# Minibinder design review: an FHA domain-containing protein from Pycnococcus provasolii

A loop phenylalanine, sitting directly after a proline, is the landmark of this site on the FHA domain-containing protein of Pycnococcus provasolii. The binder set against it is a helical minibinder of 87 residues. Every structure and binding outcome here is a prediction, with no experimental measurement behind it.

Target sequence: MISSTRCGFPSKNNVAAHPRRLCRPRLTLEKAASARCLRTSALRLIPSGSGDCGHLYDDPSECPTLPDIITLPDAGTSLLVGREVDGEGCIALPTVSGVHARVDVSGNGGVTVTDLDSTNGTYVENDTCDANRPTPLQVGKTVTFGDPFLAKFTLVDDSE

Starting binder: VSASSEERQDEFEIRWLIQKIKKSEGNFDEMMRWFRQLMKRIRELYRRGRATPRIREMAYEIEEYFDEFERRGGGGSRDFFFFFFLQ

The two are predicted to dock like this:
Amino acid sequence: MISSTRCGFPSKNNVAAHPRRLCRPRLTLEKAASARCLRTSALRLIPSGSGDCGHLYDDPSECPTLPDIITLPDAGTSLLVGREVDGEGCIALPTVSGVHARVDVSGNGGVTVTDLDSTNGTYVENDTCDANRPTPLQVGKTVTFGDPFLAKFTLVDDSE
Amino acid sequence: VSASSEERQDEFEIRWLIQKIKKSEGNFDEMMRWFRQLMKRIRELYRRGRATPRIREMAYEIEEYFDEFERRGGGGSRDFFFFFFLQ
Repeated sequence: MISSTRCGFPSKNNVAAHPRRLCRPRLTLEKAASARCLRTSALRLIPSGSGDCGHLYDDPSECPTLPDIITLPDAGTSLLVGREVDGEGCIALPTVSGVHARVDVSGNGGVTVTDLDSTNGTYVENDTCDANRPTPLQVGKTVTFGDPFLAKFTLVDDSE
Repeated sequence: VSASSEERQDEFEIRWLIQKIKKSEGNFDEMMRWFRQLMKRIRELYRRGRATPRIREMAYEIEEYFDEFERRGGGGSRDFFFFFFLQ
């Protein structure tokens, strides 16, 4: 059976082709929330480790630069973080697991970090996160994906 | 407040490196990579006057670890056991 239920007739299965005509009571609240929610994600993980790479390389000229800033996704979504993750969550360091952790942004902008059974662990404010259990991360606090020298980040909120 | 946060980070990094050294027992090349980074950090902290009492305690811990490692016949090292305590 070719499942075209995901394609766009719907269809009965989903609200993909949706009856949204009756959700208007939220427009007033949506306008106020829109003023804030129209900002693209302003939550970012700023690299804040020392950059020391002597545990990986003898020659400082071989030391990788610190990772790029990681922009967290919109509220209500998640981001995978790891060495082999495509896109924004990619940290190309041998001390970071291929799929290391997941960062979840709740609908109200709260952030949690979930270690995905990484080899070197995930740490919030230098405390070990239990594997597969969400740990809150507050603005101004740090998360480390394995490597405290090269993969430490501080959560910032650049809302204007 | 900022100094306390930096001291906690320093202590976390040293403990992390010590744990990596102990877990790499049996792989001398790997152990030496972690040890080299540990010594670099400890020397830097001592030079800057940032070696807290806990960092000094962890330096003793790693020194004792290598002394015990050598007694178990794991030594063969070329003097790396005594480098960092010359503070």

In the starting model, binder helix 1 lays Phe12, Glu13, Trp16 and Leu17 around that landmark, target Pro148 and Phe149, with hydrogen bonds from binder Gln9 and Lys20 at either end. Helix 2 faces the target loop running from Asp52 through His55 to Asp58. Each mutant is made from and compared with the current lead, initially the starting binder.

1. Carrying Phe12Ile and Gln37Met, the modelled complex appears far less stable than the current lead. Binder Phe12, on helix 1, rests against target Tyr123, Asn126 and Pro148. Binder Gln37, on helix 2, hydrogen-bonds to the backbone of target Gly54 and touches His55 and Phe149. The mutant cannot be placed reliably on the target. Isoleucine lacks the flat ring and methionine the amide, so either loss could be responsible. Neither swap is kept.

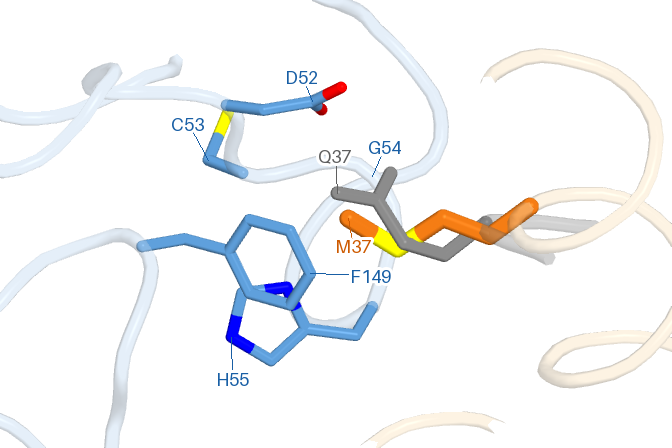
Gln37Met near target Gly54, His55 and Phe149, with the old side chain in gray, the new one in orange and target residues in blue. In every panel, a dashed line is a polar contact in that particular model; some don't hold up in repeat predictions, and the text doesn't count them.

2. For Arg8Lys with Phe84Glu, predicted binding is about unchanged. Binder position 8, on helix 1, only grazes target Asn126 with either basic side chain, and position 84, on helix 4, has no lasting target contact before or after. Binder Gln37 and Arg41 slip off target Phe149, apparently at little net cost. The current lead stays.

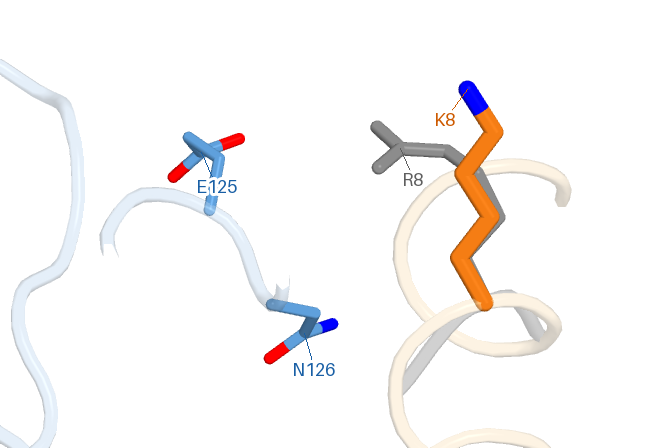
Arg8Lys beside target Glu125 and Asn126.

3. The modelled complex suggests that Arg8Ala with Leu17Ile loosens binding. On helix 1, Ala8 gains a backbone hydrogen bond to target Asn126 and Ile17 still meets target Phe149, while binder Gln37 loses its contact with that ring. A β-branched side chain may suit the helix or the ring less well than leucine, but the two swaps cannot be separated. Both are dropped.

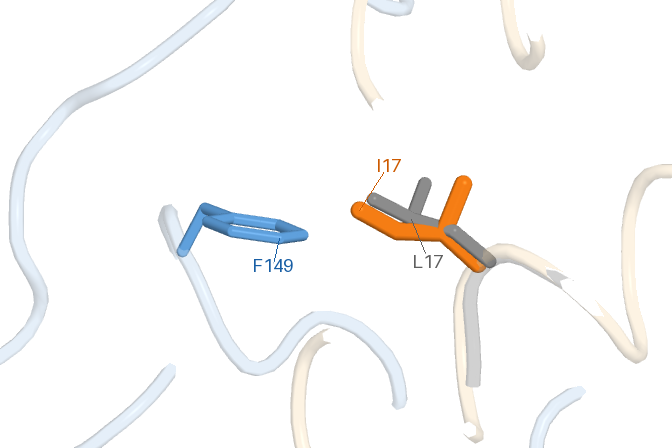
Leu17Ile beside target Phe149.

4. With Glu13Gly, the binder is expected to bind far less readily. Glu13, on helix 1, lies against target Pro148 and Phe149, and with glycine there no dependable binding arrangement emerges. The glutamate forms no salt bridge with the target, so its contribution may lie in packing. Glycine removes that surface and also tends to destabilize helices. The swap is discarded.

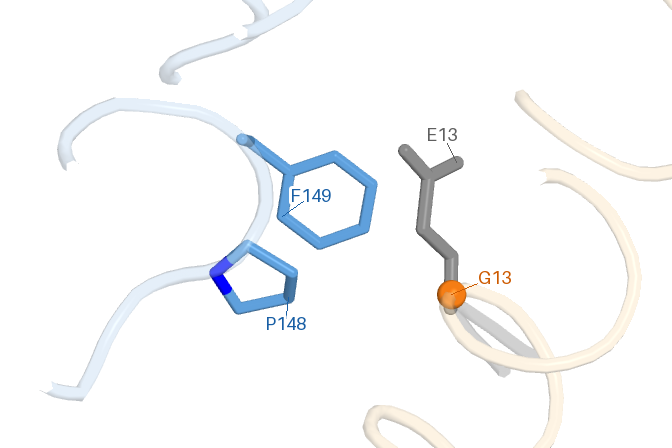
Glu13Gly beside target Pro148 and Phe149.

5. The Glu13Phe and Arg41Tyr mutant falls far short of the current lead in predicted binding. Besides replacing the glutamate beside target Pro148 and Phe149, it removes a helix 2 arginine that forms a salt bridge with target Asp52 and leans on Phe149. Its position on the target is unresolved. Crowding by two new rings and loss of the charge pair are both plausible causes, and neither swap goes forward.

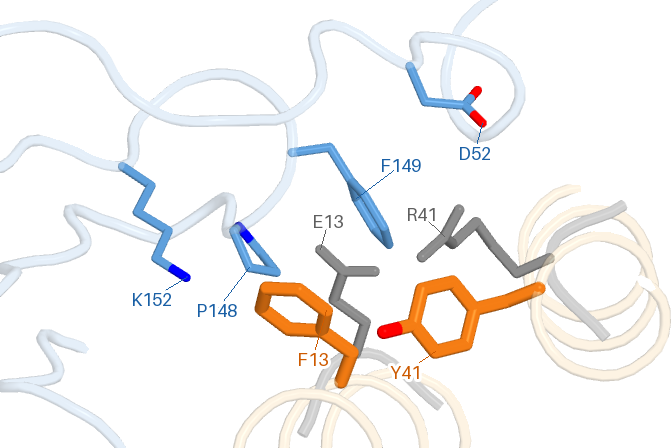
Glu13Phe and Arg41Tyr with target Asp52, Pro148, Phe149 and Lys152.

6. The Glu13Ile mutant shows reduced computed binding. Ile13 keeps the contact with target Phe149 but loses Pro148. One turn away, binder Gln9 loses its hydrogen bonds to target Asn126 and Lys152, while binder Lys20 gains packing against target Asn120. The branched side chain may shift how helix 1 sits, which suggests that hydrophobicity alone is not enough at position 13. Glutamate stays.

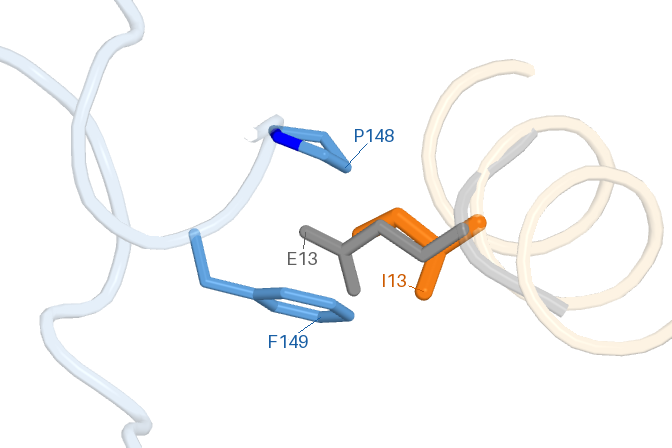
Glu13Ile beside target Pro148 and Phe149.

7. Carrying Arg15Ile, the complex is predicted to be less stable. Neither side chain at this helix 1 position has a lasting target contact, yet binder Gln9 loses its hydrogen bond to target Asn126 and binder Arg41 leaves target Phe149. The effect is presumably indirect, since contacts at position 15 do not explain it. The swap is not kept.

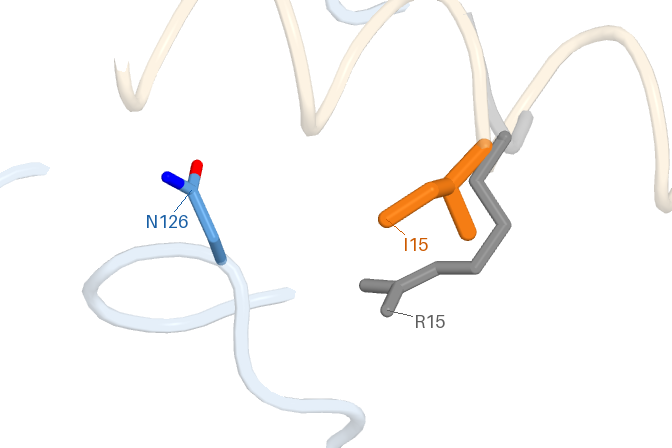
Arg15Ile with target Asn126.

8. For Gln37Arg, the prediction is weakened binding. The helix 2 glutamine fits among target Gly54, His55 and Phe149 and hydrogen-bonds to the Gly54 backbone, whereas the arginine mutant has no trustworthy placement. Arginine can also donate hydrogen bonds, so its extra length or charge is the likelier difficulty. The current lead retains Gln37.

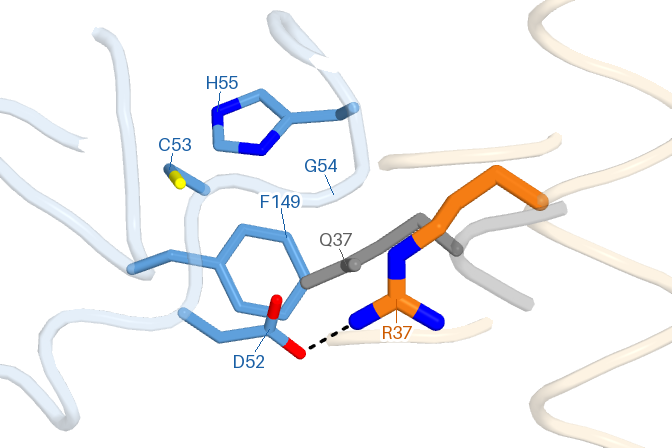
Gln37Arg with target Asp52, Gly54, His55 and Phe149.

9. Modelling suggests that Arg8Trp with Arg41His loosens binding. Binder Arg8 only brushes target Asn126, while binder Arg41 pairs with target Asp52 and touches Phe149. The mutant's contacts are too uncertain to describe. Histidine is shorter and mostly neutral, making it a poor salt-bridge partner, but the bulky tryptophan could also be responsible. Both swaps are dropped.

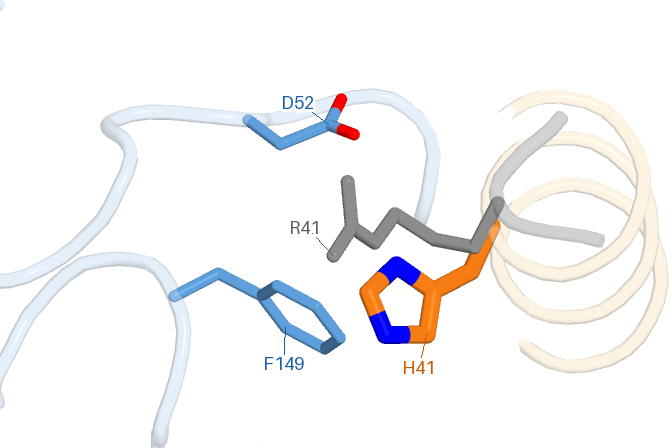
Arg41His with target Asp52 and Phe149.

10. With Lys20Gln, the binder is predicted to bind more readily. Lys20, on helix 1, hydrogen-bonds to target Asn120, which Gln20 only skims in this model. Binder Lys23 now bonds to Asn120 and to the backbone of target Thr119. On helix 2, Arg33 takes over from Arg36 in the salt bridge with target Asp58, and Arg41 leaves target Phe149. The gain may come from these rearranged neighbours, perhaps because removing one positive charge lets Lys23 approach. This mutant becomes the current lead.

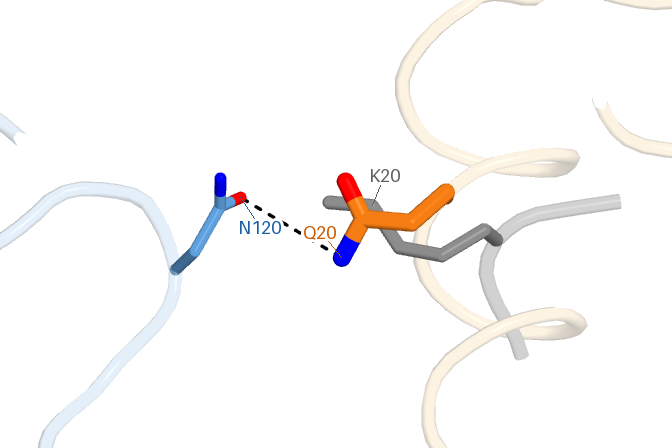
Lys20Gln beside target Asn120.

11. In computed binding, the Phe12Leu and Arg33Ile mutant greatly underperforms the current lead. It gives up the ring lying against target Tyr123, Asn126 and Pro148, along with the helix 2 arginine that touches target His55 and pairs with Asp58. No reliable complex emerges. As in mutant 1, an aliphatic residue at position 12 accompanies a large loss, which hints at a need for the ring, though each case includes a second swap. Neither swap is retained.

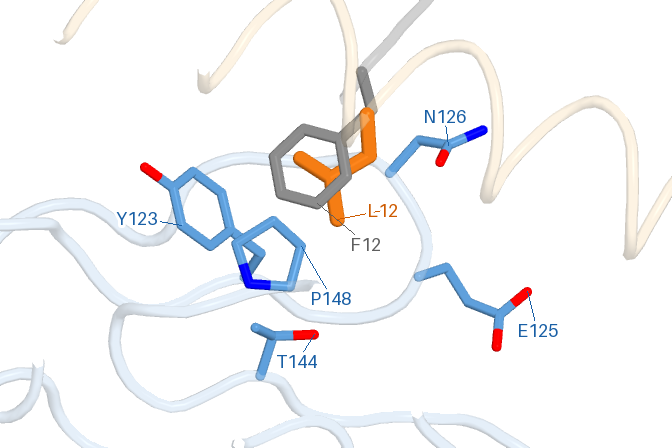
Phe12Leu with target Tyr123, Asn126 and Pro148.

12. The Gln9Leu and Glu13Val mutant shows sharply reduced predicted binding. Leucine cannot reproduce the hydrogen bonds from Gln9 to target Asn126 and Lys152. Valine, replacing the glutamate against target Pro148 and Phe149, is β-branched like the isoleucine of mutant 6. Both helix 1 swaps may contribute, but the model settles on no clear arrangement. The current lead stands.

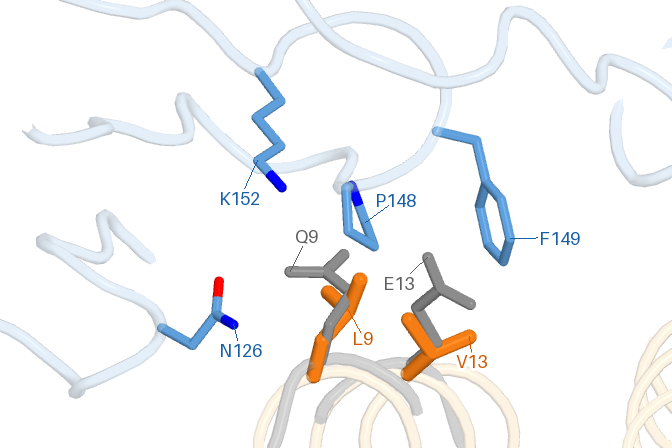
Gln9Leu and Glu13Val, laid onto the earlier design's pose, with target Asn126, Pro148, Phe149 and Lys152.

13. Carrying Gln19Asn, the modelled complex appears more stable. Gln19, on helix 1, makes glancing contact with target Tyr123, and asparagine, one methylene shorter, has no persistent contact at all. Nothing else is gained or lost, so the contacts leave the improvement unexplained. Gln19Asn joins Lys20Gln in the current lead.

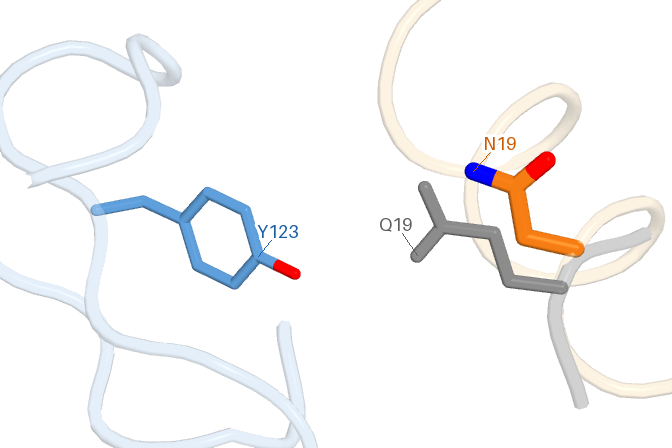
Gln19Asn with target Tyr123.

14. For Trp34Tyr with Arg78Pro, predicted binding improves. On helix 2, Trp34 touches target His55 and Thr95, while Tyr34 keeps only His55. Next to it, binder Arg33 gains packing against target Tyr57 and Asp58. Binder position 78 lies in a loop and has no sustained target contact with either residue. The smaller ring may let helix 2 settle, or proline may stiffen the loop, but neither swap is tested alone. Both enter the current lead.

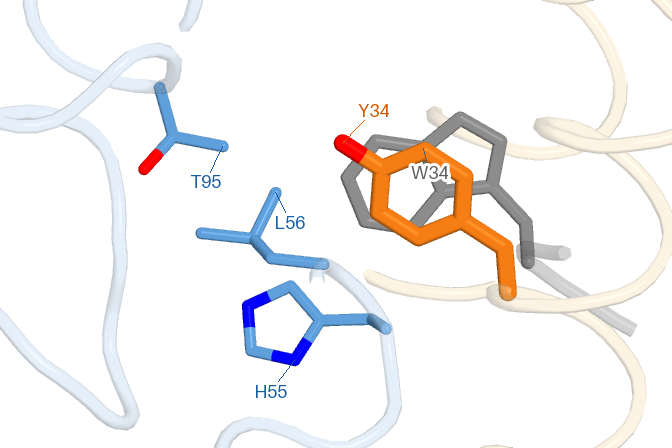
Trp34Tyr with target His55, Leu56 and Thr95.

15. The modelled complex suggests that Gly26Asp with Glu44Arg leaves binding essentially unchanged. Binder loop position 26 does not engage the target in either form. On helix 2, Arg44 just reaches target Asp52, where Glu44 has no steady partner, and binder Arg41 regains target Phe149. The charge reversal faces an acidic residue but yields no salt bridge. Neither swap is adopted.

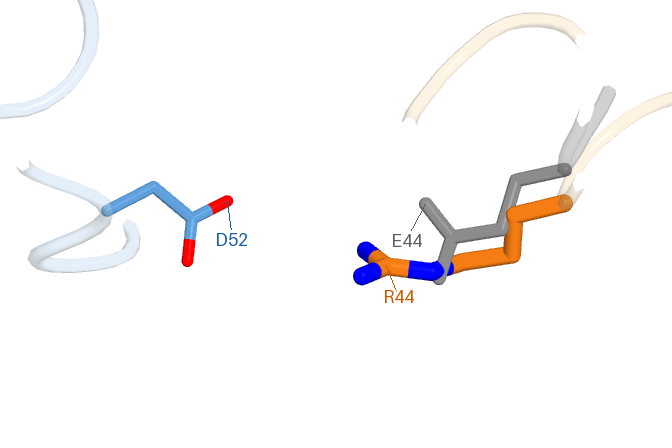
Glu44Arg with target Asp52.

16. With Glu30Arg, the binder is expected to bind about as before. Neither residue at this helix 2 position holds a target contact. Nearby, binder Gln37 gains hydrogen bonds to target His55, and binder Arg33 trades its packing against target Tyr57 and Asp58 for a salt bridge with Asp58. These changes may cancel. The current lead is unchanged.

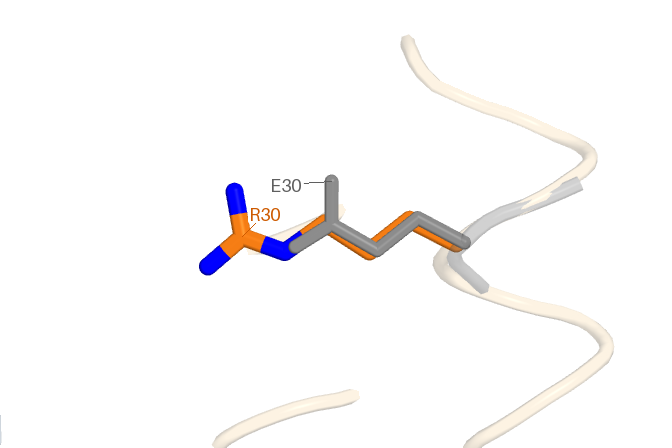
Glu30Arg, with no target residue close enough to be drawn.

17. The Glu44Arg mutant roughly parallels the current lead in predicted binding. Without the accompanying loop swap, Arg44 forms no lasting target contact, like the glutamate it replaces. Binder Arg41 again returns to target Phe149 with no evident benefit, suggesting that this contact adds little. The swap is not carried forward.

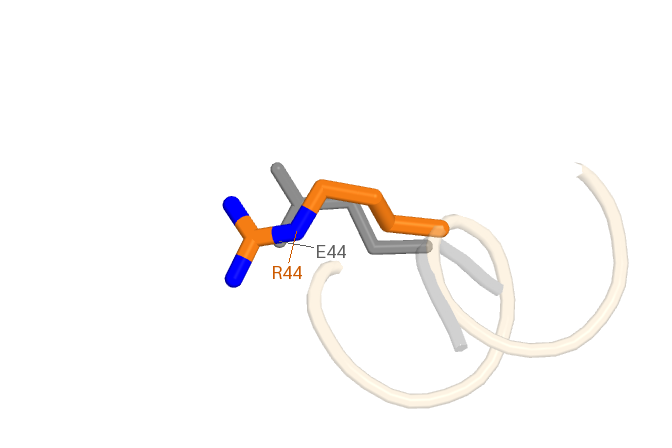
Glu44Arg, with no target residue within drawing range.

The best design overall is mutant 14, which carries Gln19Asn, Lys20Gln, Trp34Tyr and Arg78Pro. It is predicted to bind far better than the starting binder, and its interface is modelled with confidence.

Final binder: VSASSEERQDEFEIRWLINQIKKSEGNFDEMMRYFRQLMKRIRELYRRGRATPRIREMAYEIEEYFDEFERRGGGGSPDFFFFFFLQ

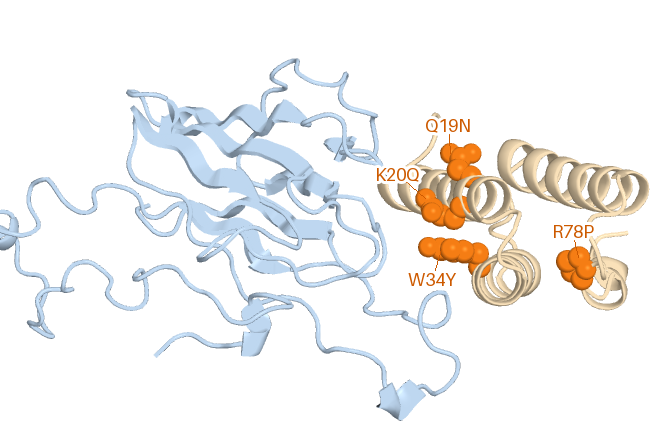
The whole final complex, with the target in pale blue, the binder in pale orange and the side chains that differ from the start as orange spheres.

The predictions favor a binder that covers target Pro148 and Phe149 with one face of a helix: aromatic Phe12 and Trp16, Glu13 with its flexible, polar-tipped chain, and aliphatic Leu17. Trp16, never swapped, also reaches target His55 and Tyr123 and hydrogen-bonds to the Gly146 backbone. Polar side chains flank this patch in the final model. Binder Gln9 bonds to target Asn126 and Lys152, binder Gln20 now bonds to target Asn120, and binder Lys23 bonds to target Thr119 and Asn120. A neutral amide is preferred to lysine at binder position 20, and the shorter amide at 19.

Along helix 2, the favored design surrounds target His55 with Arg33, Tyr34 and Gln37, while binder Arg36 pairs with target Asp58. The starting salt bridges to target Asp52 are absent from the final interface, and extra arginines at binder positions 30 and 44 bring no predicted gain.

The clearest things to avoid in the binder, each shown by a single swap, are glycine or isoleucine at 13, isoleucine at 15 and arginine at 37. The predictions also caution against aliphatic replacements for Gln9, Phe12, Arg33 or Gln37, isoleucine at 17 and rings at 41, though that evidence comes only from paired swaps.